Mutating a minibinder against the CRISPR-associated protein Csd1

Target, Eubacterium Csd1 (possibly a single domain): MGLNQETNNEAYVLGRIFSVIEDIQKTAKPKIVSNIADQCFSTACMKPLSVFPFIINQSSLWMREIGYKKPEKKEIYKEILINLYAKLTGGTELTYPKTLRIEEQGTFQFGYFHQKNEMAQYF

Starting binder, 87 residues: MKEEKKRRILRKVLNSLERVFRESDDDDDDEKKILFKDFFSIAYYIGAADDDDKDEFNALVDSSGGDPEEVLEMLRELIEDYLKELQ

The two are predicted to dock like this:
């Protein structure tokens, strides 16, 4: 029963990062029908290493697009992402887990929805 | 944003770059390129790289045979130069 749960838990923070990237995509591509949550939320939740490098790279392209039309919003996203990456603890390297255990997947989902709610207050 | 948060993130990125390069015996440079693009995007968000750097980095990575050592050297230099500016 001894679950180790912290607000700076890696799974929690990754869920928050996923939510930010989803919002970045919606801002850059407001007419999109199928977003990254539709396409890869379950995989990101179960196998972060398989998903996060790709969506982080994609998000930089979307952030460049946002910067042309909504530079203030780009700066807000940058600040949020920097603060979230600063909360990823894991020694001296920046890595993603290959897999998350079932309780960690739940924690990922809490992070995702909590960040989604917080961003609604910004915009 | 506090400069210390940026410094801490970038140091972790540099350590990760060294590890990925050191562990480079796999057949598939595509996995390394994706990780390098991820690390570049974090540097871009922090401000260590601008849009011109992004165009240059993508061109280097996407070129035929994009040499992982050249990609690593470009990204390391960008990050190290920026870390000097934060001092």
């Amino acid at each position: 029963m001894g679950l180790n749960q912290e607000t700076n838990n890696e799974a929690y923070v990754l869920g928050r990062i996923f939510s930010v990237i989803e919002d970045i995509q919606k801002t850059a591509k407001p007419k999109i029908v199928s977003n990254i949550a539709d396409q890869c939320f379950s995989t990101a939740c179960m196998k972060p290493l398989s998903v996060f490098p790709f969506i982080i790279n994609q998000s930089s392209l979307w952030m460049r697009e946002i910067g042309y039309k909504k530079p203030e919003k780009k700066e807000i996203y940058k600040e949020i992402l920097i603060n979230l990456y600063a909360k990823l603890t894991g020694g001296t390297e920046l890595t993603y887990p290959k897999t998350l255990r079932i309780e960690e997947q739940g924690t990922f989902q809490f992070g995702y929805f909590h960040q989604k709610n917080e961003m609604a207050q910004y915009f | 944003m506090k400069e210390e948060k940026k410094r801490r993130i970038l140091r972790k990125v540099l350590n990760s770059l060294e590890r990925v390069f050191r562990e480079s015996d796999d057949d598939d440079d595509d996995e390394k390129k994706i990780l390098f693009k991820d690390f570049f995007s974090i540097a871009y968000y922090i401000g260590a790289a601008d849009d011109d750097d992004k165009d240059e980095f993508n061109a280097l990575v996407d070129s035929s045979g994009g040499d992982p050592e050249e990609v690593l050297e470009m990204l390391r230099e960008l990050i190290e130069d920026y870390l000097k500016e934060l001092q």

The site spans a helical face of the target, from Phe52 to Ala86, and a loop from Thr89 to Tyr96. The binder's first helix lies along target Ile82, Ala86 and the loop. Its second runs from target Pro53 toward Leu81, and its third reaches target Arg64. All structures here are modeled, and every outcome is a prediction from a computed interface score, not a measurement.

1. K2L+Y45I is predicted to boost binding and becomes the running best. Binder Lys2 has no steady partner, whereas Leu2 rests against target Glu79 and Ile82. In the second helix, Ile45 gives up Tyr45's hydrogen bonds to target Ser59 and Ser60, keeps Met63 and Leu81, and adds Ile56. Both new side chains plausibly suit these largely nonpolar surfaces, though their contributions cannot be separated.

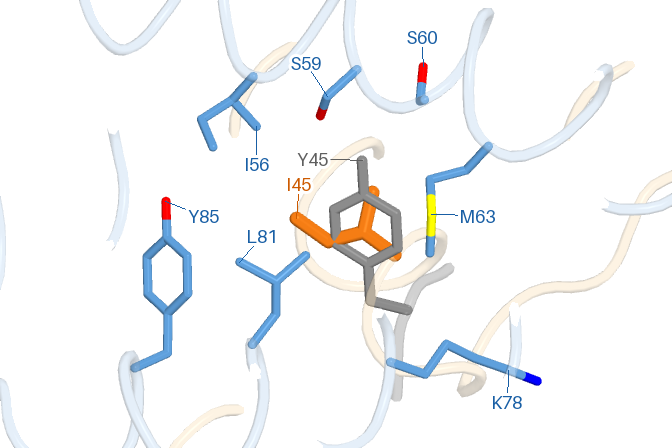
Y45I near target Ile56, Ser60, Met63 and Leu81, with the old side chain gray, the new one orange and target residues blue. Each close-up shows one of several predicted models, with close polar atoms joined by dashes; the text goes by what most predictions agree on, which may be fewer bonds.

2. I9M+S16R+Y44Q ranks far lower and is dropped. In the running best, binder Ile9 sits against target Ile82, Tyr85 and Ala86, Ser16 hydrogen-bonds to the target's Leu94 backbone, and Tyr44 to target Lys74. The mutant cannot be placed reliably on the target. Crowding by the long arginine or loss of snug packing is conceivable, but no contacts are available to tell.

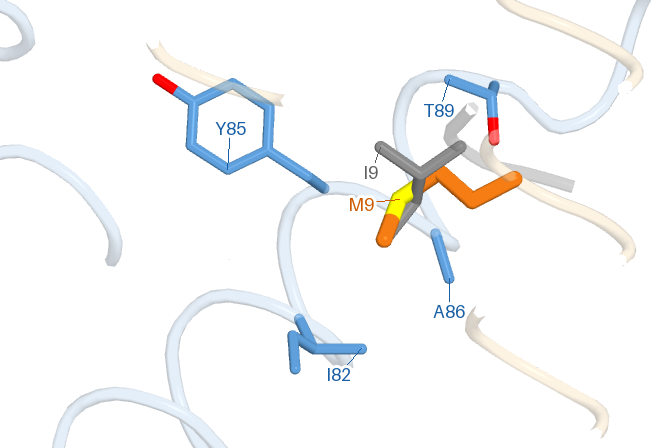
I9M beside target Ile82, Tyr85, Ala86 and Thr89.

3. D38N+I46V is superior by the score and is carried forward. Binder Asn38 keeps the aspartate's contact with target Pro53 and hydrogen bond to Tyr96, and adds Ile56. Val46, shorter than isoleucine, only grazes target Lys78 and Ile82. A neutral amide may be easier to bury than a carboxylate, but either mutation could supply the gain.

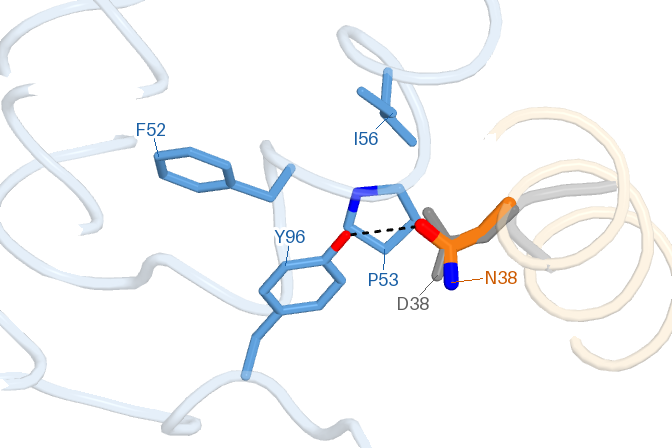
D38N among target Phe52, Pro53, Ile56 and Tyr96.

4. K12T+N15R ranks level with the running best, which stays. Binder Thr12 loses the lysine's hydrogen bond to the target's Leu88 backbone but still lies along the loop. Arg15 bonds to the target's Thr92 backbone just as Asn15 does, so this role seems open to different hydrogen-bond donors.

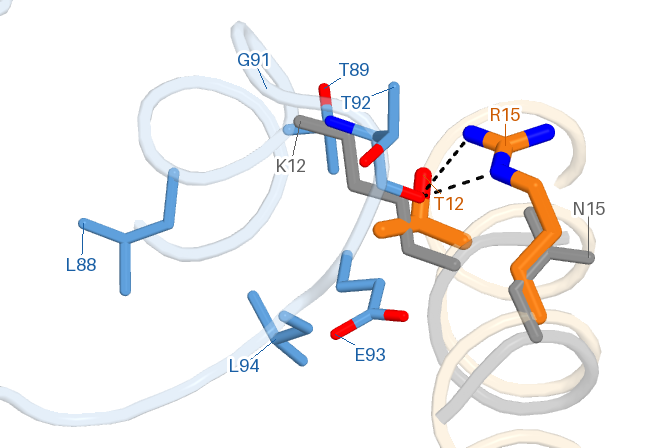
K12T and N15R along target Leu88, Thr89 and Gly91 to Leu94.

5. K5E+D51N leaves predicted binding about unchanged and is not kept. Binder Glu5 retains target Ala86 but loses the lysine's hydrogen bond to Asn83. In the third helix, Asn51 still touches target Arg64, without the salt bridge. Neither polar link looks essential, perhaps because water competes for them.

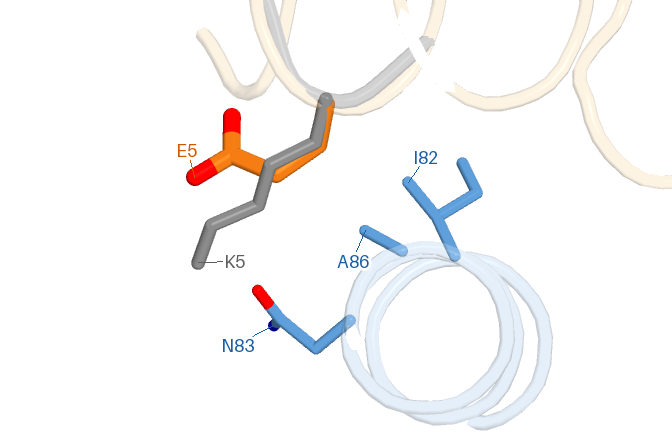
K5E near target Ile82, Asn83 and Ala86.

6. S16A+K54V scores much like the running best and is set aside. Binder Ala16 lacks the hydroxyl that bonds to the target's Leu94 backbone. Val54 trades the lysine's Ser60 hydrogen bond and Leu61 contact on the target for a contact with Arg64. The lost bonds carry no evident net cost.

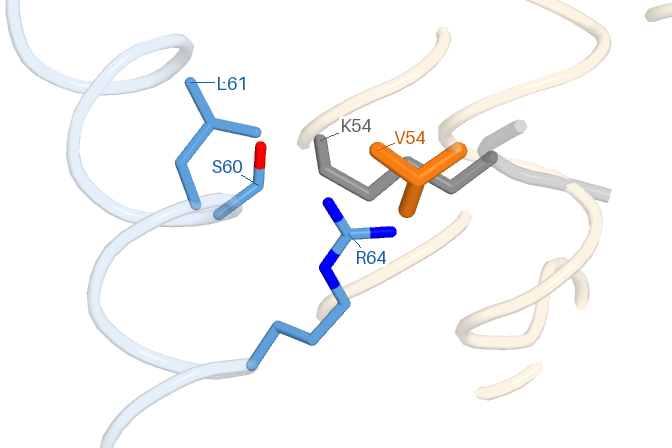
K54V beside target Ser60, Leu61 and Arg64.

7. N38D+G47F is a much poorer predicted binder and is discarded. Restored binder Asp38 makes the same contacts as Asn38. Loop residue Gly47 brushes target Lys78, while Phe47 finds no stable partner, and binder Ser41 and Tyr44 lose hydrogen bonds to target Ser60 and Lys74. Replacing a flexible glycine may disturb the second helix, though the returning charge could also contribute.

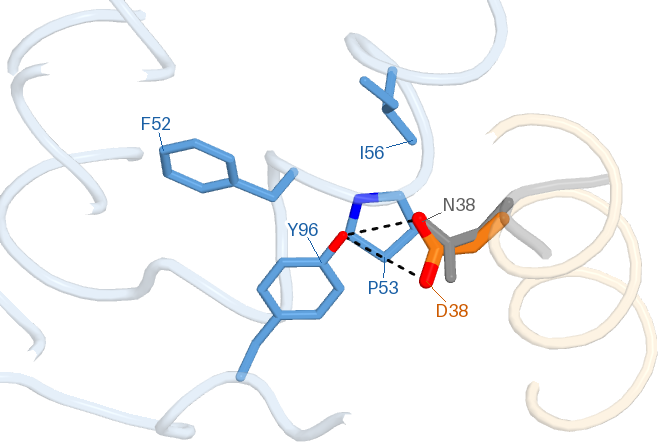
N38D with target Phe52, Pro53, Ile56 and Tyr96.

8. D50T+K54M+P68F ranks higher and becomes the running best. Binder Met54 leans on target Ser60, replacing the lysine's hydrogen bond there and its Leu61 contact. Loop positions 50 and 68 have no lasting target contact before or after. Farther off, binder Arg8 and Lys12 pick up target Thr89, and the lysine's backbone partner switches from Leu88 to Gly91. The contacts do not show which mutation helps.

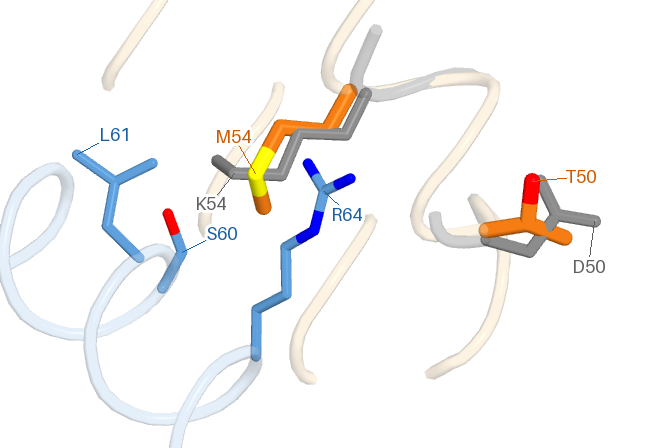
K54M and D50T, with target Ser60, Leu61 and Arg64.

9. R8K+K12A+K37R makes little difference to the score and is not adopted. Binder Lys8 only skims target Thr89, where Arg8 rests. Ala12 keeps target Thr89 and Glu93 but loses the rest of the lysine's loop contacts. Arg37 meets target Asn57 as Lys37 does. Lys12 seems less important than its reach suggests.

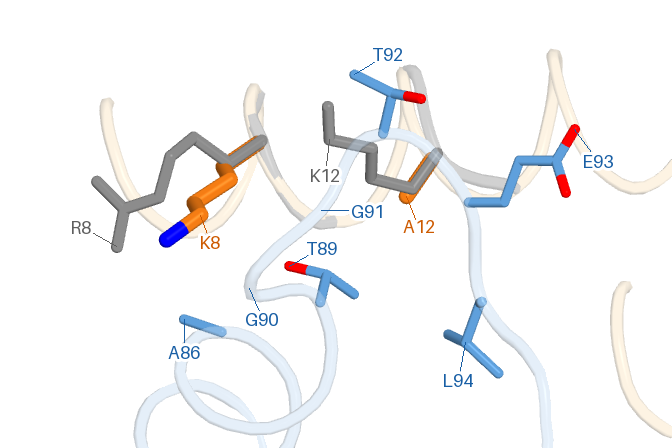
K12A and R8K near target Ala86 and Thr89 to Leu94.

10. With K12A+R22A+S24G the ranking hardly moves, and the running best stands. Binder Ala12 again forfeits the hydrogen bond to the target's Gly91 backbone. Positions 22 and 24 lie off the interface with either residue, consistent with their tolerating smaller replacements.

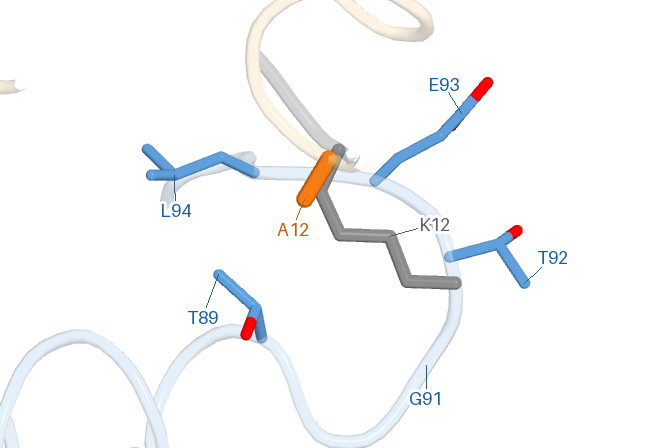
K12A against target Thr89 and Gly91 to Leu94.

11. K12L+R19Q+Y44F is a comparable predicted binder and is not retained. Binder Leu12 covers target Thr89, Thr92 and Glu93 without the lysine's hydrogen bond. Gln19 touches target Glu93 but loses the arginine's salt bridge. Phe44 stays on target Ser60 and, lacking a hydroxyl, releases Lys74. These polar links appear dispensable.

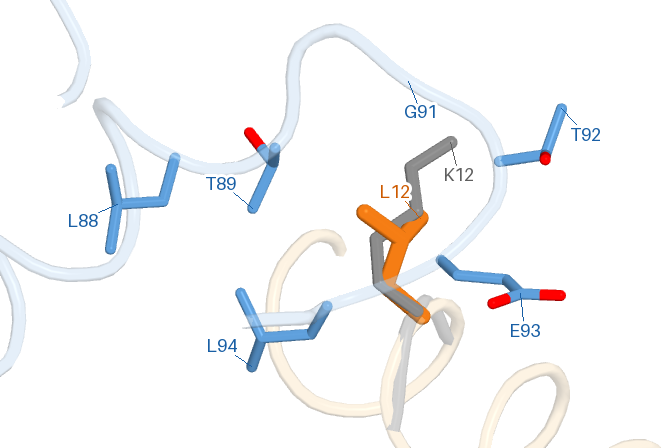
K12L beside target Leu88, Thr89 and Gly91 to Leu94.

12. L2Q+S16G roughly ties the running best, which remains. Binder Gln2 keeps target Ile82 but leaves Glu79, so leucine is apparently not required. Gly16 loses the serine's bond to target Leu94, while the binder's Lys12 backbone gains one to that residue, possibly compensating.

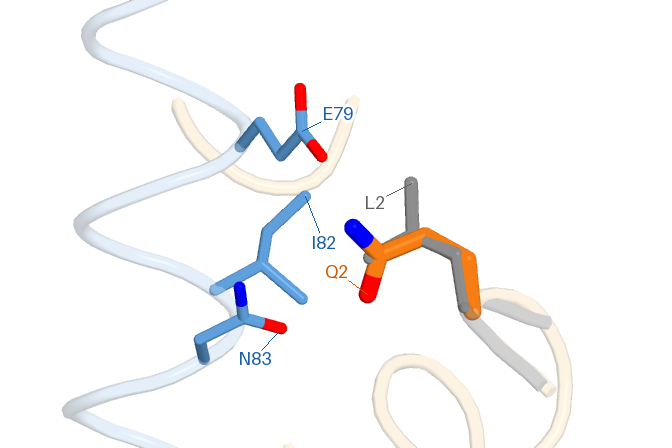
L2Q near target Glu79, Ile82 and Asn83.

13. I34S+K37R is neither superior nor inferior by the score and is left behind. Binder Ile34 lies on target Pro53 and Phe54, whereas Ser34 just grazes Pro53. Arg37 preserves the lysine's contact with target Asn57. This nonpolar edge of the site seems to contribute little.

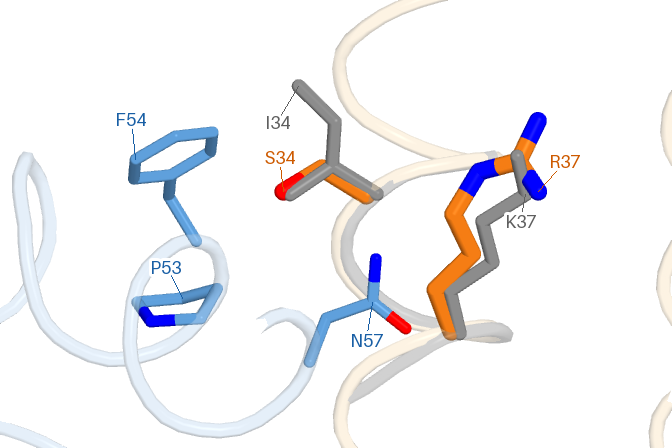
I34S and K37R by target Pro53, Phe54 and Asn57.

14. S41E+D51F+D55S is predicted to diminish binding sharply and is rejected. Binder Ser41 hydrogen-bonds to target Asn57 and Ser60; Glu41 keeps only the Ser60 bond and presses against Ile56 and Asn57. Phe51 contacts target Leu61 and Arg64, Ser55 has no steady partner, and both aspartate salt bridges to Arg64 disappear. Since losing only Asp51's bridge is tolerated in mutant 5, losing both may be the problem, as may a larger, charged residue at 41.

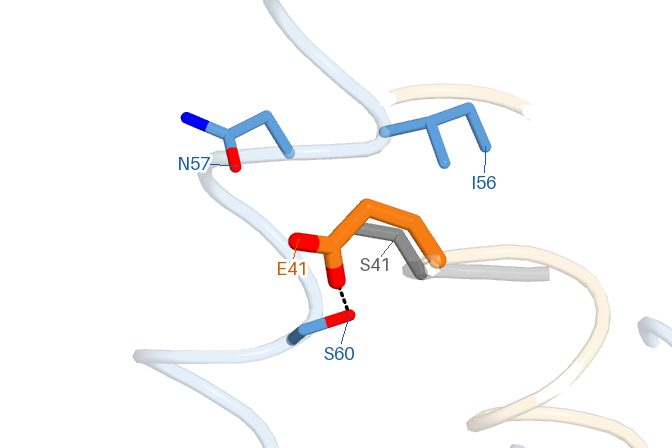
S41E among target Ile56, Asn57 and Ser60.

15. K12A+I34S ranks about even and is not carried forward. Binder Ala12 retains only target Thr89 and Glu93, and Ser34 makes faint contact with target Pro53 and Phe54. Trimming both edges together seems tolerable, perhaps because the second helix still meets the center, with binder Ile45 shifting from target Ile56 to Tyr85.

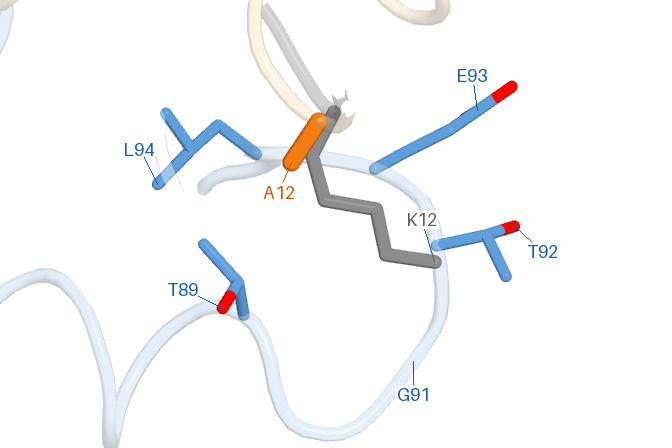
K12A facing target Thr89 and Gly91 to Leu94.

16. R8K+K12A+I45H brings no clear change in predicted binding, so the running best holds. Binder Lys8 keeps target Thr89 and bonds to the Ala86 backbone, while Ala12 again sheds loop contacts. His45 leaves target Ile56, keeps Met63 and Leu81, and hydrogen-bonds to Ser59 and Tyr85. This pocket apparently also accepts a polar ring that finds partners.

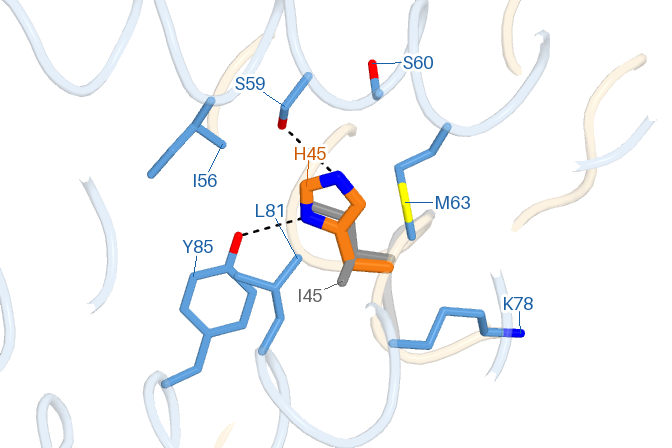
I45H among target Ile56, Ser59, Ser60, Met63, Lys78, Leu81 and Tyr85.

17. K12A+D27L scores on a par with the running best and is not kept. Binder Ala12 shows the same reduced contact with target Thr89 and Glu93. Loop position 27 stays clear of the target as aspartate or leucine, which may explain why removing its charge goes unnoticed.

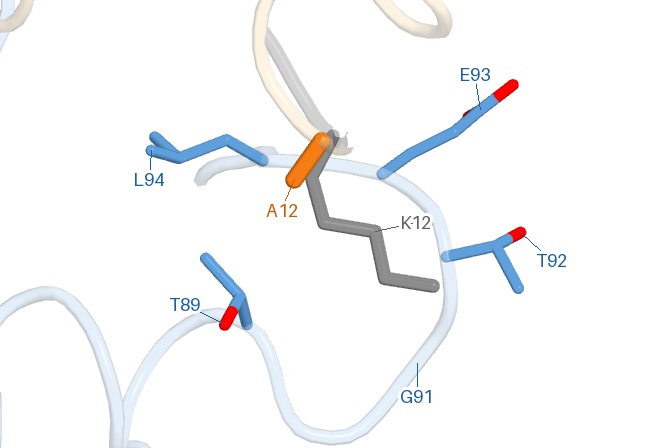
K12A next to target Thr89 and Gly91 to Leu94.

The overall best is mutant 8, carrying K2L+D38N+Y45I+I46V+D50T+K54M+P68F. It ranks far higher than the starting binder, and its modeled interface is confident.

Final binder: MLEEKKRRILRKVLNSLERVFRESDDDDDDEKKILFKNFFSIAYIVGAATDDDMDEFNALVDSSGGDFEEVLEMLRELIEDYLKELQ

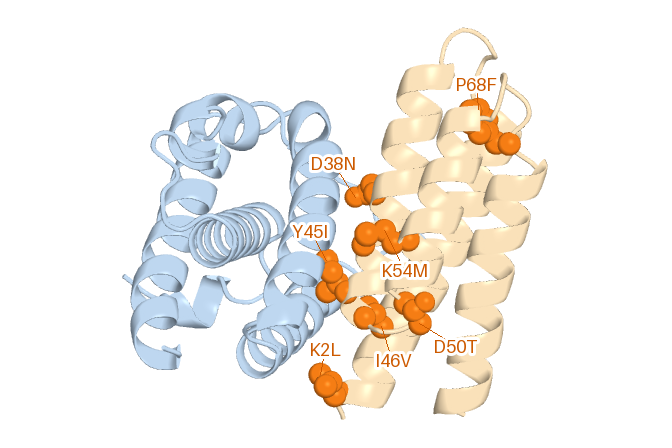
The final complex, with the target pale blue, the binder pale orange and side chains that differ from the start as orange spheres.

The predictions favor a binder that covers the target's nonpolar center and supplies polar partners nearby. Binder Ile9 lies on target Ile82, Tyr85 and Ala86, Ile42 on Tyr85 and Leu94, and Ile45 on Ile56, Met63 and Leu81, where histidine is also tolerated. The best design places a neutral amide at 38 beside target Tyr96, a small hydroxyl at 41 between Asn57 and Ser60, an aromatic ring at 44 and methionine at 54 against Ser60, and acidic residues at 51 and 55 facing Arg64. Binder positions 2, 5, 8, 12, 15, 19, 34 and 37 accept the alternatives tried, and 16 accepts alanine or glycine.

The predictions disfavor three combinations: Met9 with Arg16 and Gln44; Asp38 with a bulky replacement for Gly47; and Glu41 with loss of both acids facing target Arg64. Because these mutations are tested in groups, each caution applies to the combination rather than to any single residue.